# A nanobody against a streptococcal GNAT-family acetyltransferase

The starting design is a 126-residue nanobody that meets its target, a GNAT-family acetyltransferase from Streptococcus, through its CDR2 and CDR3 loops.

Target sequence: MTREREPYPLEERTDLTVLEASTAHIEVIADFQMKAFKESKEQALHYAKGALEDENGKLYTVMRGDTVLSSCTVDFSTDYNYFYGFAVVEDCRGQGIGTYFMKRLVNQLIAENEKAFQIAVESANIAAKHLYEKLGFKEQTQVFYVKTLT

Starting design: DVQLVESGGGLVQAGGSLRVSCAASGRTDSISTMGWFRQAPGKEREFVAAIRWDVGSAYYADSVKGRFTISRDSAKNTVYLQMNSLKPEDTAVYYCAALASPRGGKLRRDDPENYWGQGTQVTVSS

Backbone model:
């Protein structure tokens, strides 16, 4: 799903901190991702370490105090800010954490580069699709024919 | 539980073109990204190109950018690598790779979630 570069109106939430993860965050993010993606600690550690080592990507998290509430990776290898690995702590769903995190991160990336936005979503995940549609993401269906006209 | 089969390798003259293919079978519903690595004799396997299965966006190693194009046929679970303006340094075994991760992601050589094909030889003569 794809979104244009229009910034969101957003009120800061003083109880939440959005930050780029560092090596100090690997363990707490891996613990969150084990639960969110139902995978082993080893797989979650590999993902988090790989995201930090990627020079063309960044791992982001939103925290309340020392608790990870969500994480998301952004890949810059294409013409898009490509979001993947997005999840929210199950206990906090319905509190607007995911919405706040995505809006805050998009607004930040608009200031950092000229790329538009894409987000990964499984075709069967109707709830995620509805959330991303409310955030202004649209399914990408037609861009490719323009590149072949030259 | 994902099987990858490459085809289309061969011998080609420098400046020529070649297309290699990789068909995926088995539990393909978990594939998030597919692509190609290559390994020349005595060298480490290196990234060539990848395509994201959900959005169709592609990314390339700098050494092949502008010469190689990766594409997909979703109906056949197949990726293609169109290699143009081939050089002798493109000579390698080309391996298909697939990342099977529910979170999505970037195709990386050392990812334990990668599936690999057996490889297809591409030889570029000067």
């Amino acid at each position: 799903m794809t979104r244009e570069r229009e910034p969101y109106p957003l009120e800061e939430r003083t109880d939440l901190t959005v930050l780029e993860a560092s090596t100090a965050h690997i363990e707490v993010i891996a613990d969150f991702q084990m639960k969110a993606f139902k995978e082993s600690k080893e797989q979650a550690l590999h993902y988090a370490k790989g995201a930090l080592e990627d020079e063309n990507g960044k791992l982001y998290t939103v925290m309340r105090g020392d608790t990870v509430l969500s994480s998301c990776t952004v890949d810059f290898s294409t013409d898009y800010n490509y979001f993947y690995g997005f999840a929210v702590v199950e206990d906090c769903r319905g509190q607007g954490i995911g919405t706040y995190f995505m809006k805050r991160l998009v607004n930040q990336l608009i200031a950092e580069n000229e790329k538009a936005f894409q987000i990964a979503v499984e075709s069967a995940n109707i709830a995620a699709k509805h959330l991303y549609e409310k955030l202004g993401f649209k399914e990408q269906t037609q861009v490719f024919y323009v590149k072949t006209l030259t | 539980d994902v099987q990858l089969v490459e085809s289309g390798g061969g011998l080609v003259q420098a400046g020529g073109s070649l297309r290699v293919s990789c068909a995926a079978s088995g539990r393909t519903d978990s594939i998030s990204t597919m692509g190609w690595f290559r390994q020349a004799p005595g060298k480490e396997r290196e990234f060539v190109a990848a395509i994201r299965w959900d959005v169709g966006s592609a990314y390339y190693a700098d050494s092949v950018k502008g010469r190689f194009t990766i594409s997909r046929d979703s109906a056949k679970n197949t990726v293609y690598l169109q290699m143009n303006s081939l050089k002798p340094e493109d000579t390698a075994v080309y391996y298909c790779a697939a990342l099977a991760s529910p979170r999505g992601g970037k195709l990386r050589r050392d990812d334990p979630e990668n599936y690999w094909g057996q490889g297809t030889q591409v030889t570029v003569s000067s």

Numbering runs sequentially along each chain, without an antibody scheme. In CDR2, Arg52, Val55, Ser57 and Tyr59 cover a surface formed by target Asp75, Ser77, Thr78, Tyr82 and Gln118. In CDR3, Arg103 lies against target Phe37 and Tyr47, while Lys106 pairs with target Asp54 and Asp75. All structures and binding outcomes here are predictions, with no experimental measurements behind them. Each mutant is compared with its parent, the best design so far.

## The arginines of CDR3 and CDR2

The first mutant combines Arg103Leu and Pro112Asn. Besides its aromatic contacts, Arg103 forms a salt bridge with target Glu39 and a backbone hydrogen bond with Gly85; Pro112 rests on target His46. The mutant is predicted to be a compromised binder. It cannot be placed reliably, so the cause is unclear.

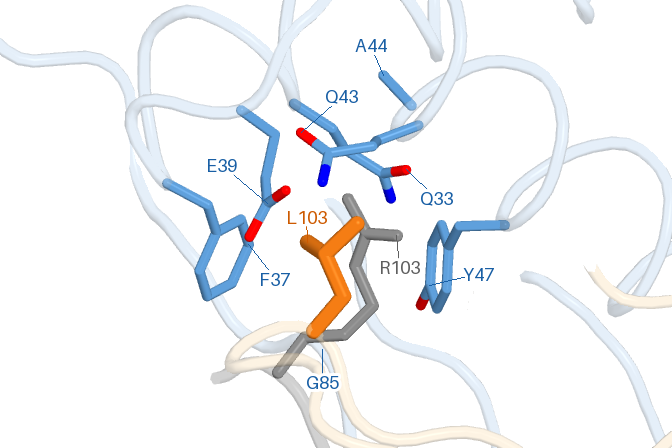
Arg103Leu near target Phe37, Glu39 and Tyr47, with the old side chain gray, the new one orange and target residues blue. Each close-up shows one of several predicted models, with close polar atoms joined by dashes; some don't hold up in repeat predictions, and the text doesn't count them.

Arg52Gly removes a side chain that pairs with target Asp75 and leans on Tyr82, while Pro112Ala removes the ring on target His46. Once both are introduced, the computed interaction weakens greatly. The pose is again uncertain, though lost contacts and looser loops could both contribute.

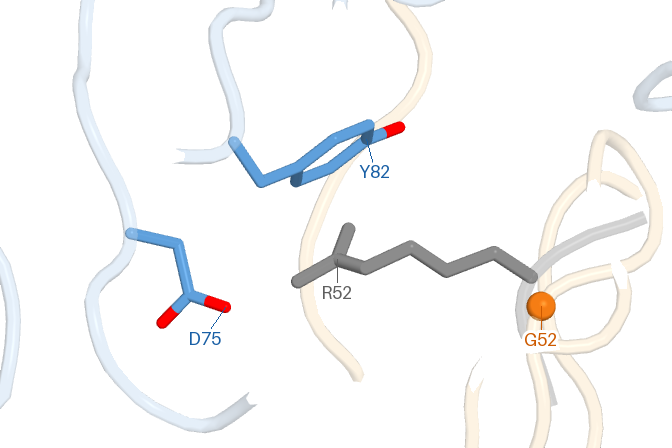
Arg52Gly beside target Asp75 and Tyr82.

## Around target Asp75 and Tyr82

Asp54Glu lengthens a binder residue that grazes target Tyr82 and Ala120, and Ser57Gly trims one lying on target Thr78. Following these substitutions, the modelled complex is about equally stable. Neither new residue holds a lasting contact, suggesting that the old contacts contribute little in this parent.

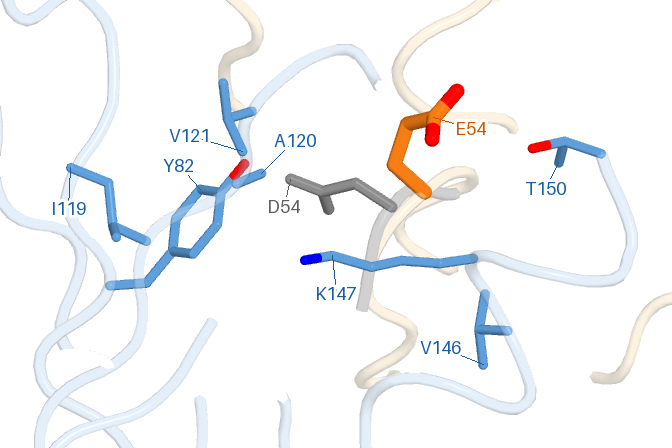
Binder Asp54Glu near target Tyr82 and Ala120.

Ser32Asn changes a CDR1 residue with no persistent contact, and Arg52Tyr replaces the arginine paired with target Asp75. In this mutant, the predicted interaction is greatly strengthened, and both substitutions pass into the new parent. Asn32 remains unengaged. Tyr52 hydrogen-bonds to target Asp75 and lies against Thr78 and Tyr82, while binder Ser57 gains a hydrogen bond to target Gln118. The tyrosine plausibly helps by covering more surface while still giving the carboxylate a polar partner, although it is not tested alone.

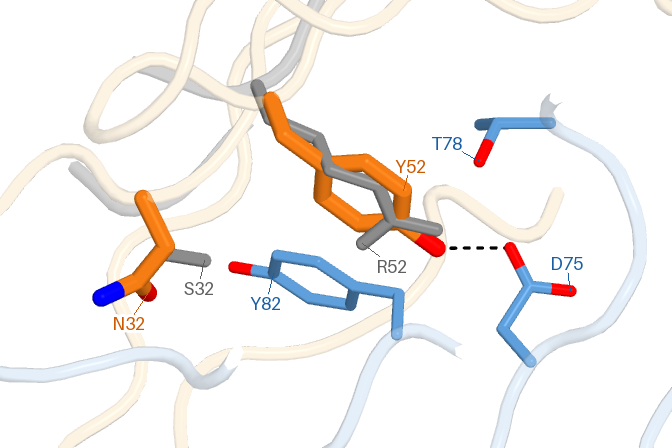
Arg52Tyr and Ser32Asn, with target Asp75, Thr78 and Tyr82.

Asp54Thr alters the binder aspartate, which now hydrogen-bonds to target Tyr82, and Ser101Gly removes a faint contact with target Tyr47. The pair makes predicted binding essentially no different. Thr54 touches target Tyr145 instead, and binder Glu113 gains a hydrogen bond to target Gln43, perhaps offsetting the loss.

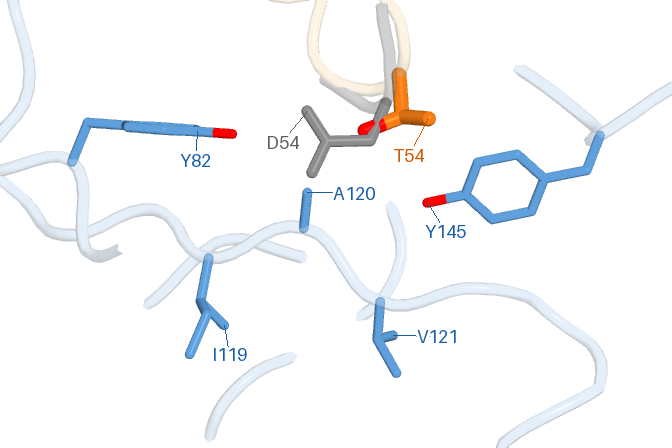
Binder Asp54Thr with target Tyr82 and Tyr145.

Binder Asp54Gly removes the same bond to target Tyr82, while Lys106Leu replaces the lysine that bridges target Asp54 and Asp75 and hydrogen-bonds to Ser77. This mutant behaves in the model as a poorer binder. Gly54 only brushes target Thr141 and Val143. Leu106 contacts target Asp75 and Tyr84 but cannot balance the acidic patch, a likely cost.

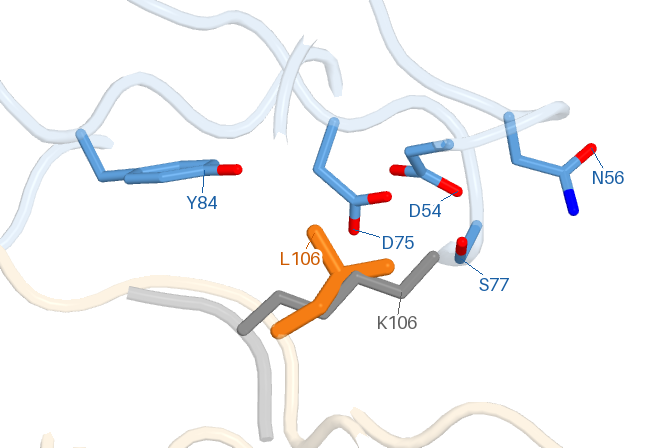
Lys106Leu among target Asp54, Asp75, Ser77 and Tyr84.

Val55Gly strips a side chain from target Tyr82 and Gln118, and Gly105Phe adds a ring where glycine skims target Tyr84. With both introduced, the predicted interaction weakens. Phe105 settles on target Tyr84 and Ala120, but Gly55 retains little contact. Hydrogen bonds also shift: binder Arg103 loses its bond to target Gly85, and binder Arg108 its bond to target Tyr84. These losses may outweigh the new packing.

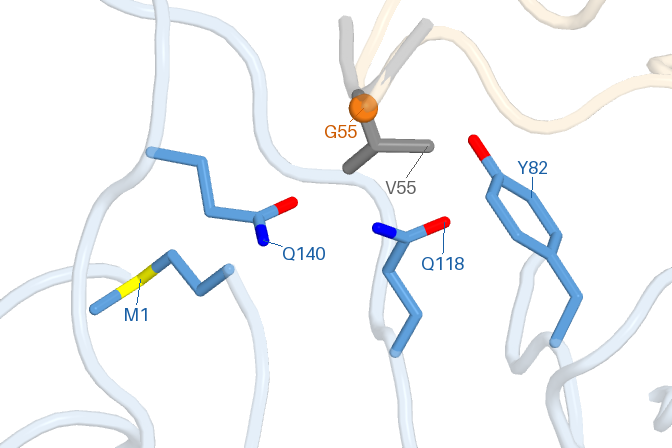
Val55Gly near target Tyr82, Gln118 and Gln140.

## The Phe37–Tyr47 patch and the surface under CDR2

Arg103Tyr replaces the arginine on target Phe37 and Tyr47, which in this parent also bonds to Gln33 and Glu39. Glu113Asp shortens a hydrogen-bond partner of target Tyr47. Afterward, the computed complex is about as stable as before. Tyr103 keeps the aromatic contacts and backbone bond, Asp113 disengages, and binder Pro102 reaches target Glu39. The salt bridge at position 103 therefore looks dispensable.

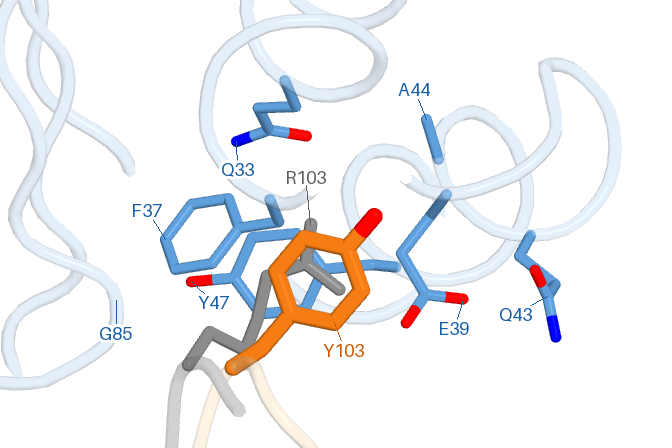
Arg103Tyr against target Gln33, Phe37, Glu39 and Tyr47.

Tyr52Arg takes the ring off target Thr78 and Tyr82, and Glu113Gly removes the side chain bonded to target Tyr47. In this mutant, the modelled interaction is greatly weakened. Arg52 regains its salt bridge with target Asp75 but misses Thr78, binder Val55 leaves target Tyr82, and Gly113 holds no contact. Since Asn32 is still present and the preceding mutant tolerates disengagement at 113, losing the tyrosine is the likeliest cause.

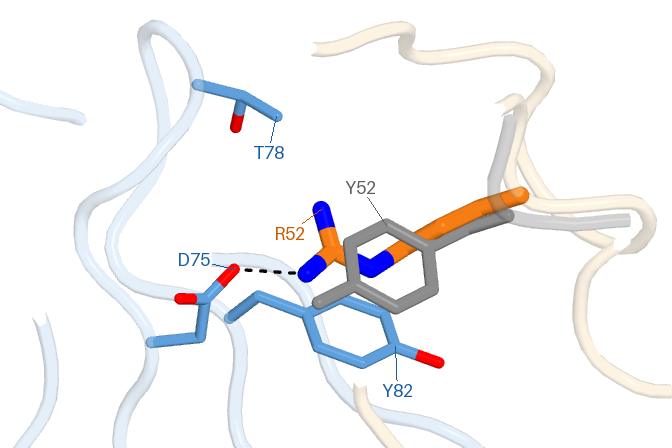
Tyr52Arg with target Asp75, Thr78 and Tyr82.

Val55Ser puts a hydroxyl where valine meets target Tyr82 and Gln118, and Arg103Lys exchanges the cation beside target Glu39. Together they leave expected binding about the same. Ser55 hydrogen-bonds to target Gln118, possibly repaying its lost packing, and Lys103 keeps the arginine's contacts except the bond to target Gln33.

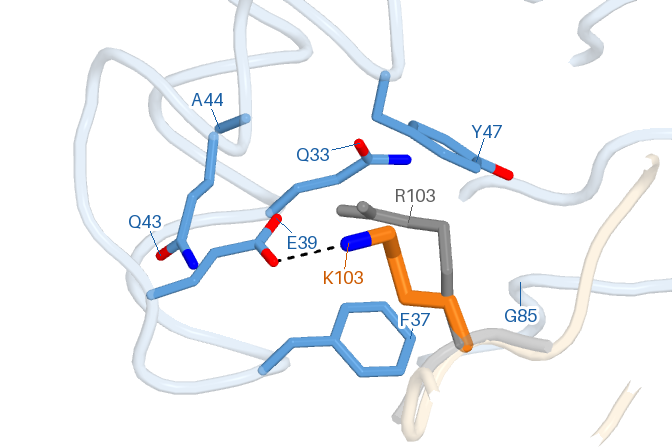
Arg103Lys near target Gln33, Phe37, Glu39 and Tyr47.

Ala58Asp changes a residue that grazes target Thr78, and Tyr59Leu one that covers target Ser77 and Thr78. The mutant is computed to be an impaired binder. Its contact partners are unchanged and do not explain why, although a smaller side chain or added negative charge might matter.

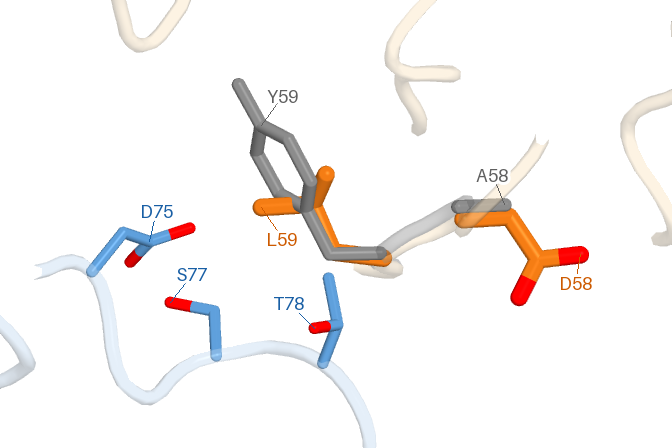
Tyr59Leu and Ala58Asp beside target Asp75, Ser77 and Thr78.

## The tip of CDR3

Arg103Ala cuts back the side chain reaching target Gln33 and Glu39, while Gly104Phe enlarges a residue just touching target Tyr84. Once they are introduced, the predicted interaction persists almost unaltered. Ala103 keeps target Phe37, Tyr47 and the Gly85 bond. Phe104 spreads over target Ala120, Val121 and Glu122, which may compensate for the missing arginine.

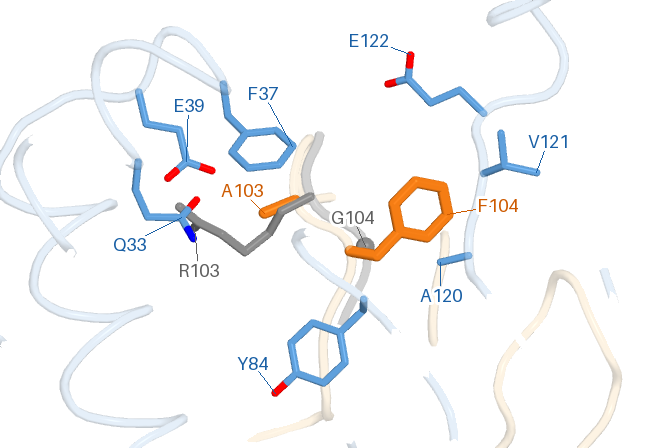
Arg103Ala and Gly104Phe with target Phe37, Ala120, Val121 and Glu122.

Arg103Ile places a branched hydrocarbon where arginine lies on target Phe37 and Tyr47, and Gly105Tyr replaces the glycine skimming target Tyr84. Following these substitutions, the modelled complex is more stable, and the mutant becomes the parent. Ile103 fits against target Phe37, Glu39, Ala44 and Tyr47, and Tyr105 against target Tyr82, Tyr84 and Ala120. Binder Ser101 and Pro102 also gain packing. Broader nonpolar contact apparently outweighs the polar bonds lost at 103 and between binder Arg108 and target Tyr84, though the credit cannot be divided.

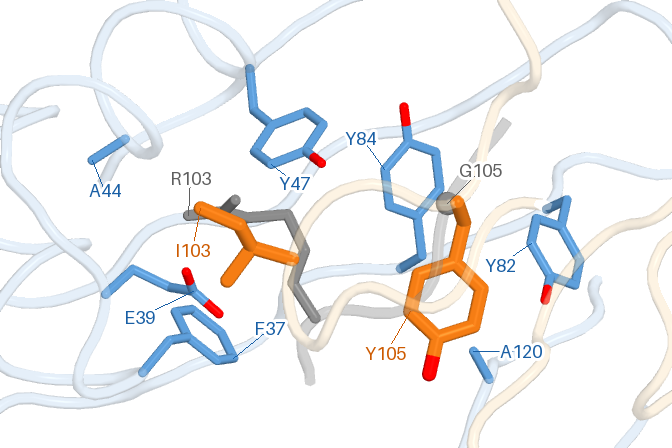
Arg103Ile and Gly105Tyr among target Phe37, Tyr47, Tyr82 and Tyr84.

## Neighbours along both loops

Ser57His enlarges the serine that touches target Thr78 and bonds to Gln118, and Gly104Met replaces a glycine now brushing target Tyr47. In this mutant, the predicted interaction is greatly weakened, and no dependable pose emerges. Crowding at 57 is one possibility, since position 104 accepts phenylalanine in an earlier background.

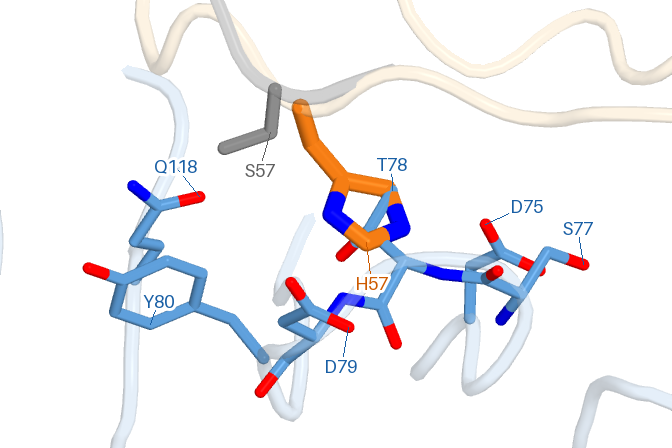
Ser57His, laid onto the parent's pose, near target Thr78, Tyr80 and Gln118.

Binder Asp54Phe and Glu113Tyr replace carboxylates that hydrogen-bond to target Tyr82 and Gln43, respectively. They make computed binding weaker. Phe54 merely grazes target Tyr145, while Tyr113 lies on target Gln43 and Tyr47. Binder Ser101 loses its bond to target Tyr47, and binder Tyr105 leaves target Ala120, so the added bulk may disturb existing contacts.

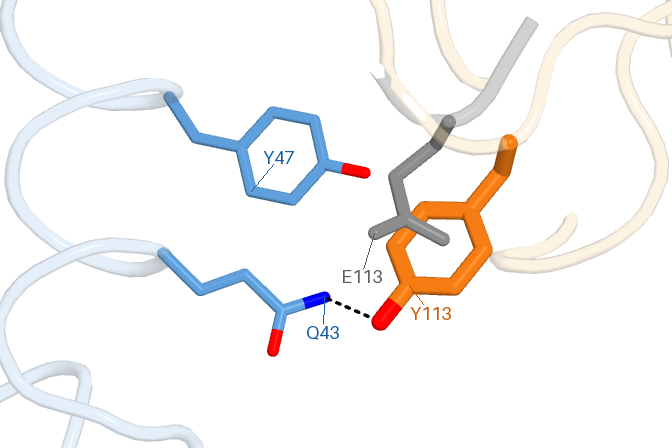
Glu113Tyr beside target Gln43 and Tyr47.

Leu99Lys alters a residue in marginal contact with target Tyr47, and Tyr105Phe removes the hydroxyl from the ring on target Tyr82, Tyr84 and Ala120. The mutant is predicted to be roughly equivalent to the parent. Both positions keep their contacts, although binder Ser101 loses its bond to target Tyr47. The ring at 105 seems to matter more than its hydroxyl.

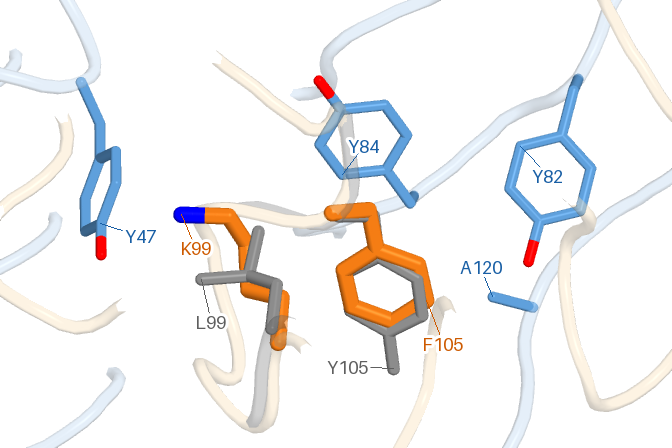
Tyr105Phe and Leu99Lys with target Tyr47, Tyr82, Tyr84 and Ala120.

Lys106Arg exchanges the cation bridging target Asp54 and Asp75, and Glu113Gln neutralizes the partner of target Gln43. Once both are introduced, the modelled interaction weakens greatly. The salt bridges and hydrogen bonds survive, so the contacts do not explain the loss.

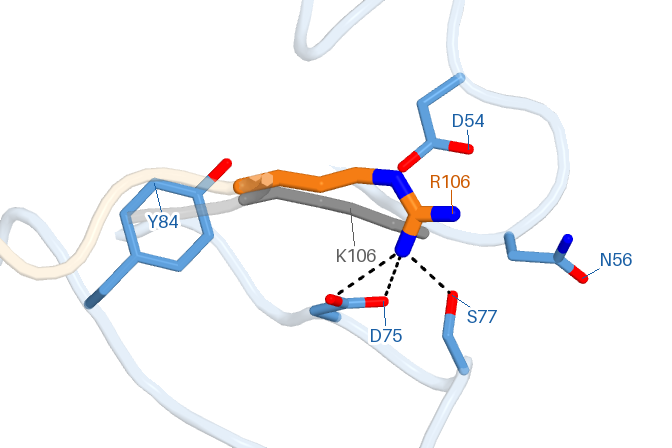
Lys106Arg among target Asp54, Asp75 and Ser77.

## The interface as a whole

The best design carries Ser32Asn, Arg52Tyr, Arg103Ile and Gly105Tyr. It is predicted to bind far better than the start, with a confidently modelled interface.

Final design: DVQLVESGGGLVQAGGSLRVSCAASGRTDSINTMGWFRQAPGKEREFVAAIYWDVGSAYYADSVKGRFTISRDSAKNTVYLQMNSLKPEDTAVYYCAALASPIGYKLRRDDPENYWGQGTQVTVSS

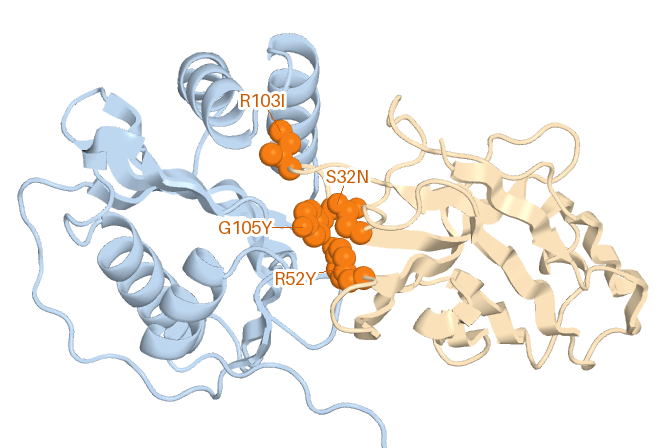
The final complex, with the target pale blue, the binder pale orange and the substituted side chains as orange spheres.

The predictions favor a tyrosine at binder position 52 that both packs and hydrogen-bonds to target Asp75. They also favor isoleucine at 103, on target Phe37 and Tyr47, together with an aromatic ring at 105, on target Tyr82 and Tyr84. Charge appears optional at 103, whereas lysine is best retained at 106, facing the target's aspartates. Binder Val55, Ser57, Tyr59 and Pro112 supply the surrounding contacts.

The predictions disfavor mutants with arginine or glycine at 52, glycine at 55, histidine at 57, aspartate at 58 with leucine at 59, rings at both 54 and 113, or the replacements tried for Lys106 and Pro112. Because every substitution comes paired with another, each single-position preference remains an inference.